Nanobody mutations against a DUF3168 domain-containing protein

The starting design was a nanobody with no clearly predicted way of sitting on its target, a DUF3168 domain-containing protein from Oxalobacteraceae. None of these binders was made or assayed, and all structures and binding effects were computed.

Target sequence: MSVEAKITTALSAIDELALPDGEAAVYQDDFPQPEKGEPKWPAVRFTLMPGEVHADISGDGDEDTDDIRVQIDVVSKTPKERRVIWDKVRAAMKKIDPPALLQAPPDMSRDLETKTYRAMGDWVIYGSSE

Starting nanobody: QVQLQESGGGLVQAGGSLRLSCAASERILDLFIVGWFRQAPGREREFLAQIVLRTGYKYYAESVKDRTTISRDNAKNTVYLEMNNLNADDTGIYFCAAALDYGDGGPGEYHYWGQGTQVTVSS

The two are predicted to dock like this:
């Protein structure tokens, strides 16, 4: 199972993101753009970041290119809902194997145009432990 | 400990359909994921489908997603697999499996396995 499928499956266990017919409001890269209306909120998207290459390592062995960096955005209509879903995202990412580790406190914002609340975070999934 | 029992196997005509049941000894809402696998003679065990039991989110192997449905009935404590348009390549032993928490999507991450039910597709 791909890393993308693992992340989607884990986040799709979050009750608030469930949609009818066994679907989930969990998306890769982009939220859906319906022809009429707006995407259904709450929703989550994730983006896999390009790996970094660190040329300062003397050997050819332990490069950071084995790490997978994941950005996750939670969008909701209320700050309370944003907090609930954010906490469940953190818990879900710890449950994948290998676990994803949050790298910094989340970036919290509000979009006045869409009247939504956003939480964004960066995770790393380490490819191997020394 | 979770015990799983498959049923619904047997002889099926080519072009026909199968509907398998996986009955769990515990409440399925206490499980994280139930998946279906199959193994044809001389081949490796193949993932078919899985369902996240709290939310009903479903994930299918690309090779079978166009003719396969996984579903659940919480009141009957049962997970189902339906597959249409069967052919000889669908012959094999079908297994359900369960996990209590999330891991990799291969057979190694499912900790509880049923005994399997034989499906034979005849022409």
């Amino acid at each position: 199972m791909s890393v993308e499928a693992k992340i989607t499956t884990a986040l799709s266990a979050i009750d608030e993101l469930a949609l009818p017919d066994g679907e989930a409001a969990v998306y890769q890269d982009d939220f859906p753009q319906p022809e009429k209306g707006e995407p259904k909120w709450p929703a989550v998207r994730f983006t896999l970041m390009p790996g970094e290459v660190h040329a300062d390592i003397s050997g050819d062995g332990d490069e950071d290119t084995d790490d997978i960096r994941v950005q996750i955005d939670v969008v909701s209509k209320t700050p309370k809902e944003r907090r609930v879903i954010w906490d469940k995202v953190r818990a879900a990412m710890k449950k994948i194997d290998p676990p994803a580790l949050l790298q910094a406190p989340p970036d919290m914002s509000r979009d006045l145009e869409t009247k939504t609340y956003r939480a964004m975070g960066d995770w790393v999934i380490y490819g191997s432990s020394e | 400990q979770v015990q799983l029992q498959e049923s619904g196997g047997g002889l099926v005509q080519a072009g026909g359909s199968l509907r398998l049941s996986c009955a769990a000894s515990e409440r399925i809402l206490d499980l994280f994921i139930v998946g279906w696998f199959r193994q044809a003679p001389g081949r490796e065990r193949e993932f078919l489908a899985q369902i996240v039991l709290r939310t009903g989110y479903k994930y299918y192997a690309e090779s079978v997603k166009d003719r396969t449905t996984i579903s659940r009935d919480n009141a009957k404590n049962t997970v189902y697999l339906e597959m249409n348009n069967l052919n000889a390549d669908d012959t094999g032993i079908y297994f359900c499996a369960a996990a209590l928490d999330y891991g990799d999507g291969g057979p190694g991450e499912y900790h509880y396995w049923g005994q399997g039910t034989q499906v034979t597709v005849s022409s």

Residues were numbered sequentially along each chain, and belong to the nanobody unless labelled as the target's. Each mutant was compared with the parent sequence, meaning the best design up to that point.

The first mutant combined Phe32 to Glu in the CDR1 loop with Arg54 to Ser, Gly56 to Leu and Tyr57 to Arg in CDR2. It ranked lower and was dropped. Neither design could be placed reliably on the target, so no contacts explained the difference.

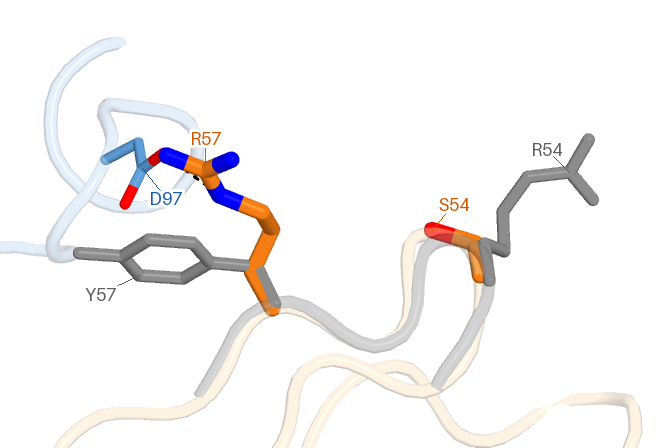
Tyr57 to Arg and Arg54 to Ser are overlaid on the mutant's pose, with old side chains gray, new ones orange and target Asp97 blue. Here and below, any dashes link polar atoms that lie close in one sampled model; the text goes by what most predictions agree on, which may be fewer bonds.

Tyr102 to Leu and Gly105 to Met, both in CDR3, were predicted to improve binding. A definite pose emerged, with Leu102 against target Ala10, Ala92 and Lys95, and Met105 against target Met1. Alanine methyl groups and the hydrocarbon stem of a lysine offer a nonpolar surface that plausibly suited leucine. The two mutations shared the credit and entered the parent sequence.

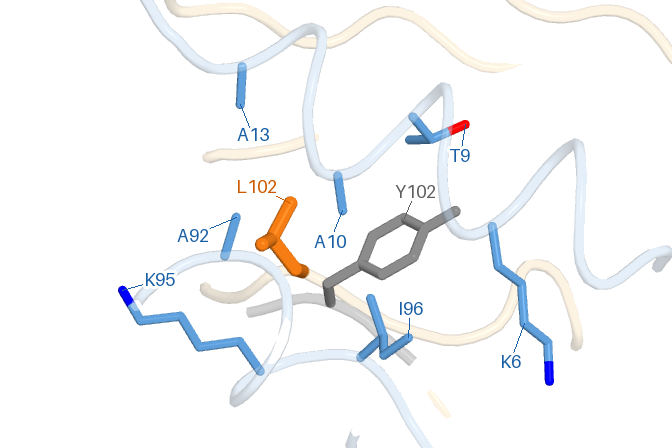
Tyr102 to Leu is shown among target residues including Ala10, Ala92 and Lys95.

Ile33 to Lys in CDR1, with Leu102 to Asp, was expected to hurt binding badly and was rejected. Ile33 had only grazed target Thr9, whereas Leu102 had occupied the nonpolar patch, and the mutant had no dependable pose. Burying a charged aspartate there would probably be costly, although the lysine may also have contributed.

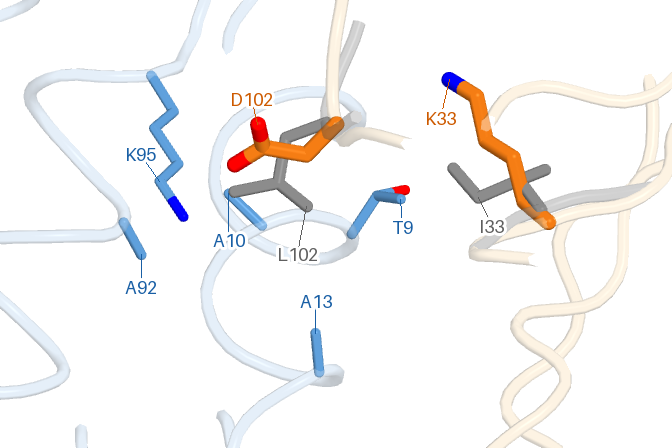
Leu102 to Asp and Ile33 to Lys are overlaid on the parent pose near target Thr9, Ala10 and Ala92.

With Tyr57 to Arg and Leu102 to Val, the design ranked far lower, and the parent stayed. Tyr57 had lain across target Thr8, Thr9, Ser12 and Ala24, but the mutant's placement was uncertain. Trading a flat ring for a flexible, charged chain while shortening residue 102 may have weakened both patches.

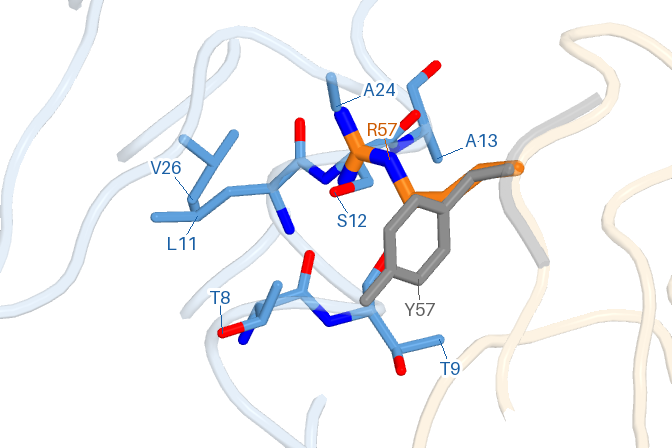
Tyr57 to Arg is overlaid on the parent pose near target Thr8, Thr9, Ser12 and Ala24.

A mutant carrying only Tyr59 to Met, in CDR2, was predicted to bind much more tightly. Tyrosine had touched target Ala5, while methionine reached both Ala5 and Thr8 on the same target helix. Its slender, flexible chain probably followed the helix surface better than a rigid ring. Met59 joined the parent sequence.

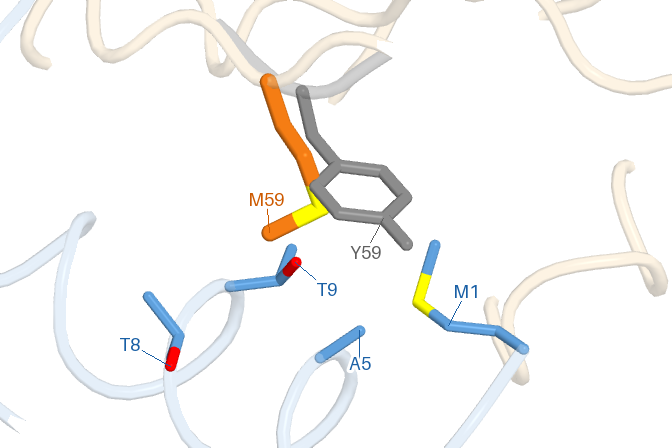
Tyr59 to Met is shown with target Met1, Ala5, Thr8 and Thr9.

Together, Ile33 to Val, Gly56 to Glu, Lys58 to Gly and Leu102 to Tyr were predicted to impair binding severely and were discarded. In the parent, Lys58 in CDR2 had formed a backbone-to-backbone hydrogen bond with target Gly22, while residues 33 and 56 made only glancing contact. No reliable pose remained. Glycine might have loosened CDR2, and tyrosine might have crowded the leucine site.

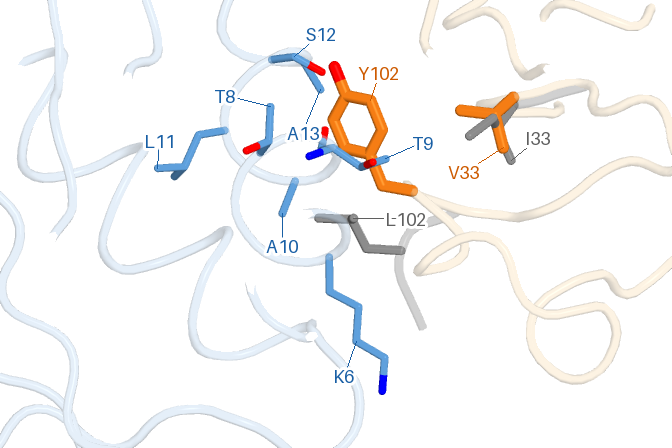
Leu102 to Tyr and Ile33 to Val are overlaid on the parent pose near target Lys6, Thr9, Ala10 and Ala13.

Met105 to Gly left predicted binding essentially unchanged. Methionine had by then settled against target Thr9, and glycine made no lasting contact, which suggested that this packing was dispensable. The parent sequence was kept.

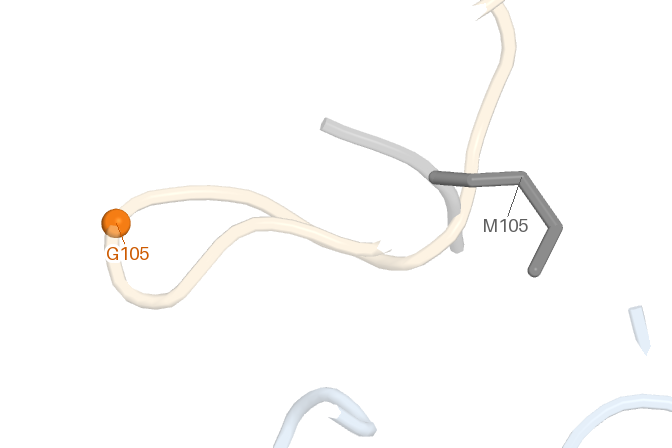
Met105 to Gly is overlaid on the mutant's pose, with no target residue near enough to draw.

Gly56 to His ranked about level with the parent and was not adopted. Both residues merely brushed target Gly22, so the added ring apparently found little to grip.

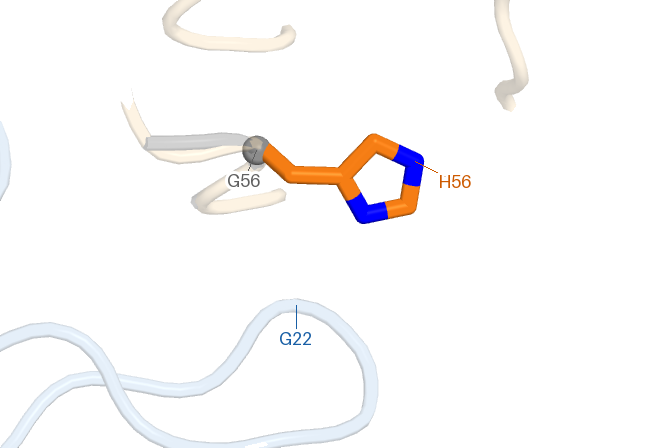
Gly56 to His is shown beside target Gly22.

Arg54 to Gln with Leu102 to Ile was far inferior by the score and was set aside. Arg54 had formed a salt bridge with target Asp15, which neutral glutamine cannot do, and isoleucine branches closer to the backbone than leucine. Lost charge, altered shape or both could explain why this mutant lacked a clear pose.

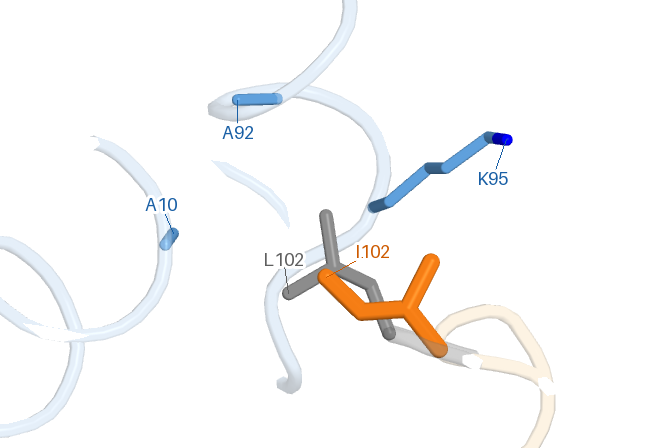
Leu102 to Ile is overlaid on the parent pose near target Ala10, Ala92 and Lys95.

Val34 to Met in CDR1, combined with Gly56 to Asn, Tyr57 to Phe and Met105 to Gly, was expected to help binding. Phe57 kept the ring's packing against target Thr8, Ser12, Glu23 and Ala24, and Asn56 still only skimmed target Gly22. Residue 34 had no steady contact before or after, and residue 105 left target Thr9. Elsewhere, Glu109 in CDR3 gained a salt bridge with target Lys6. No single mutation could be credited, and all four entered the parent sequence.

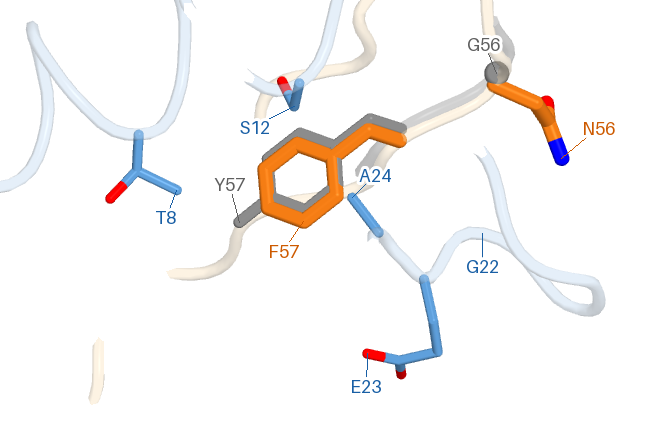
Tyr57 to Phe and Gly56 to Asn are shown with target Thr8, Ser12, Gly22, Glu23 and Ala24.

Phe32 to Tyr with Glu109 to Asp made little difference to the ranking. The ring stayed on target Thr9 and added a hydrogen bond to the backbone of target Ala10, while Asp109 preserved the salt bridge with target Lys6. The new bond may only have replaced one to water. Neither mutation was retained.

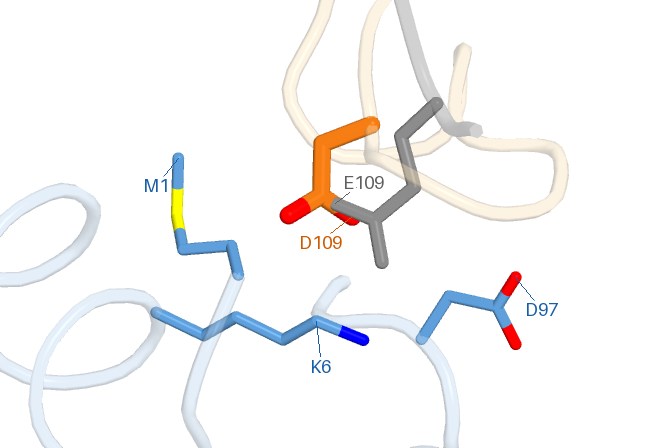
Glu109 to Asp is shown with target Met1, Lys6 and Asp97.

Glu109 to Asp alone was also predicted to be neutral, leaving the parent in place. Here the shorter side chain lost its salt bridge with target Lys6 and lay near the like charge of target Asp97. That this cost nothing evident suggested the bridge contributed little.

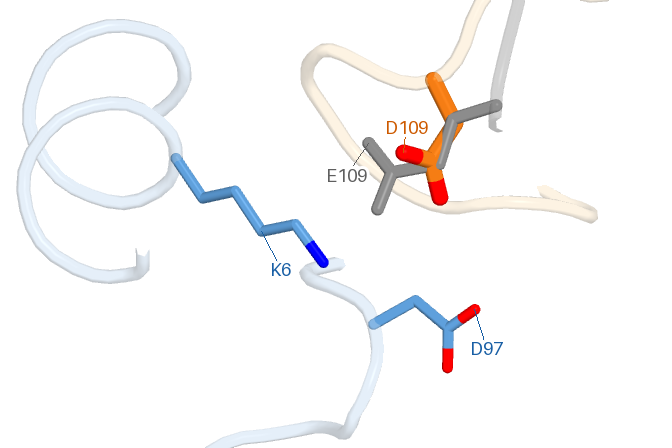
Glu109 to Asp is shown with target Lys6 and Asp97.

Phe32 to Tyr, Thr55 to Tyr in CDR2, and Leu102 to His and Gly106 to Trp in CDR3 gave a mutant predicted to bind far more weakly. It had no settled pose and was dropped. Thr55 had hydrogen-bonded to the backbone of target Ser12 and nestled against target Ala13 and Ala18, while Gly106 had no stable contact. Bulk at 55 and polarity at 102 were plausible causes, though neither was isolated.

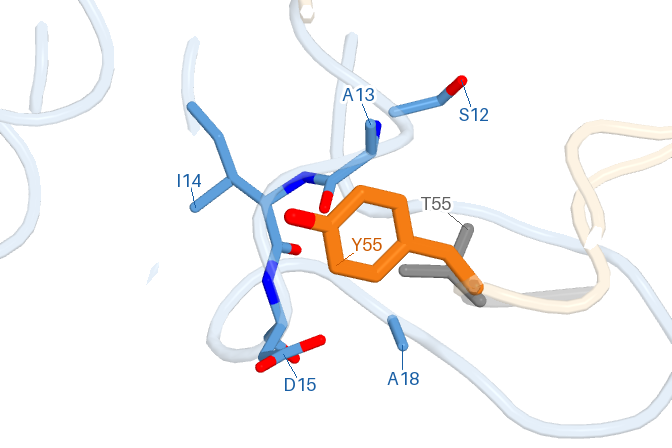
Thr55 to Tyr is overlaid on the parent pose near target Ser12, Ala13 and Ala18.

Gln50 to Tyr, in CDR2, ranked much lower and was rejected. Like glutamine, tyrosine hydrogen-bonded to target Thr9, and it added packing against target Met1 and Thr9. However, Met59 lost target Thr8 and Glu109 lost its salt bridge. The larger ring probably shifted the interface, gaining local contact at its neighbours' expense.

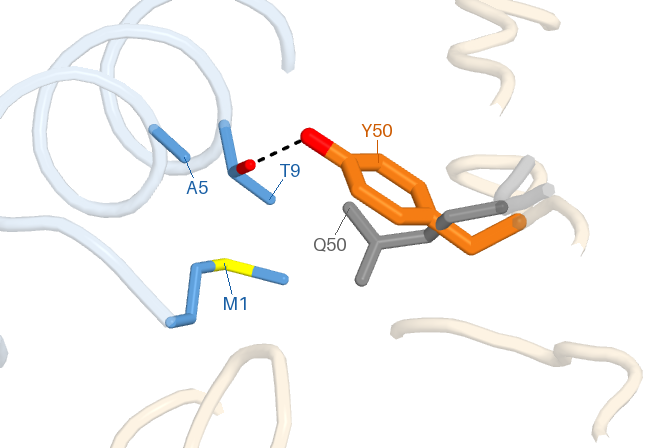
Gln50 to Tyr is shown with target Met1, Ala5 and Thr9.

The reversions Met34 to Val and Phe57 to Tyr were expected to hurt binding and were not kept. Residue 34 still made no steady contact, and the ring at 57 had the same partners. The Glu109 salt bridge disappeared, but its loss had been tolerated before, so the contacts did not clearly explain this result.

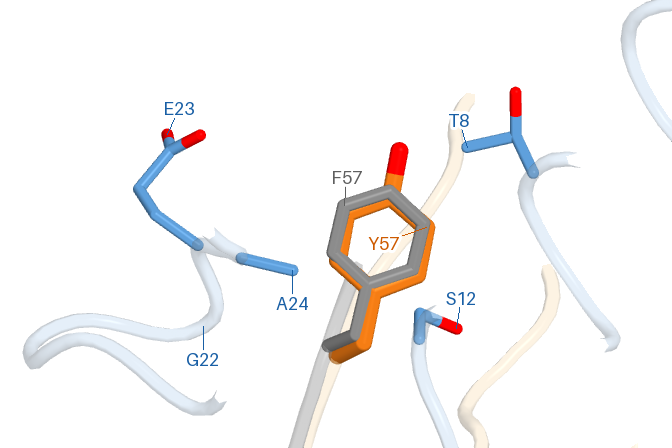
Phe57 to Tyr is shown with target Thr8, Ser12, Glu23 and Ala24.

A mutant with Phe32 to Met, Phe57 to Ile, Gly106 to Arg and Glu109 to Arg was far inferior by the score, so the parent stood. Its position on the target was unresolved. It removed the rings that had rested on the target helix and put positive charge where Glu109 had met target Lys6, and either change could have been damaging.

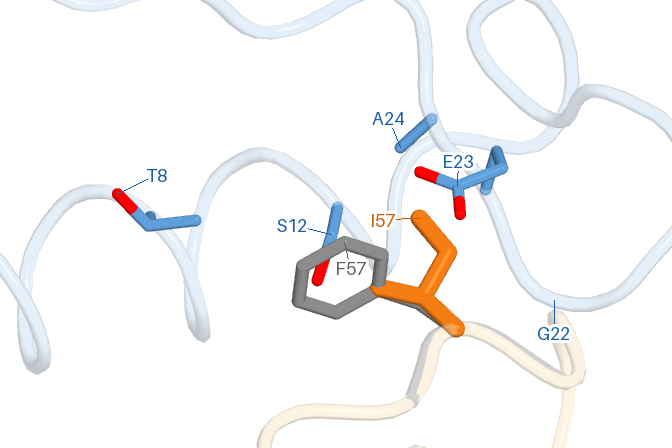
Phe57 to Ile is overlaid on the parent pose near target Thr8, Ser12, Glu23 and Ala24.

Asn56 to Thr with Phe57 to Val was predicted to impair binding and was discarded. Residue 56 still grazed target Gly22, while valine kept target Ser12, Glu23 and Ala24 but lost target Thr8. Val52 gained contact with target Ser12, Leu102 exchanged target Lys95 for target Ile96, and Gly103 formed a backbone hydrogen bond with target Lys95. These adjustments apparently failed to compensate for the missing ring.

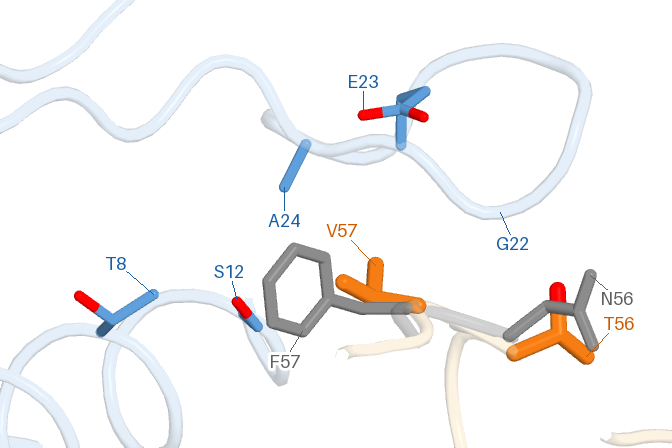
Phe57 to Val and Asn56 to Thr are shown with target Thr8, Ser12, Gly22, Glu23 and Ala24.

The best design overall carried Val34 to Met, Gly56 to Asn, Tyr57 to Phe, Tyr59 to Met and Tyr102 to Leu. It ranked far higher than the start and had a confidently predicted interface.

Final nanobody: QVQLQESGGGLVQAGGSLRLSCAASERILDLFIMGWFRQAPGREREFLAQIVLRTNFKMYAESVKDRTTISRDNAKNTVYLEMNNLNADDTGIYFCAAALDLGDGGPGEYHYWGQGTQVTVSS

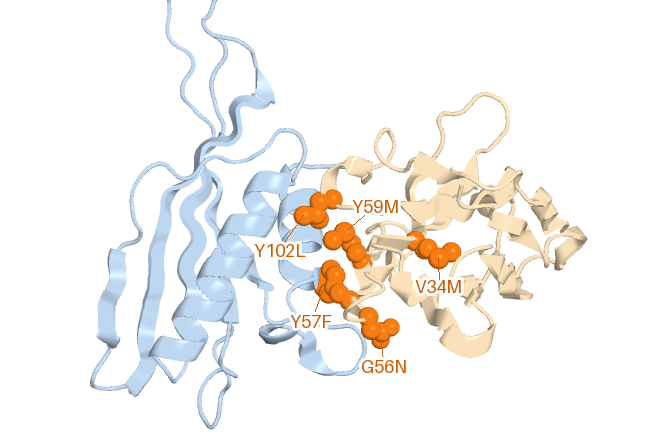
The final complex is shown with the target pale blue, the nanobody pale orange and side chains that differ from the start as orange spheres.

The predictions favored a binder that covered the target helix from Ala5 to Ala13 with well-fitted, mostly nonpolar side chains. Flexible methionine at 59 had the clearest support. An aromatic ring at 57 spanned the helix and a nearby target loop, and leucine at 102 met target Ala10, Ala92 and Lys95. Every replacement of Leu102 ranked far lower, though always alongside other mutations. Phe32 and Val52 added packing, and polar contacts came from Gln50, Thr55, the Lys58 backbone and positively charged Arg54 opposite target Asp15.

The predictions tolerated histidine at 56, glycine at 105 and aspartate at 109. They argued against a bulky ring at 50, and against combinations that removed the ring at 57 or changed the shape or polarity of residue 102.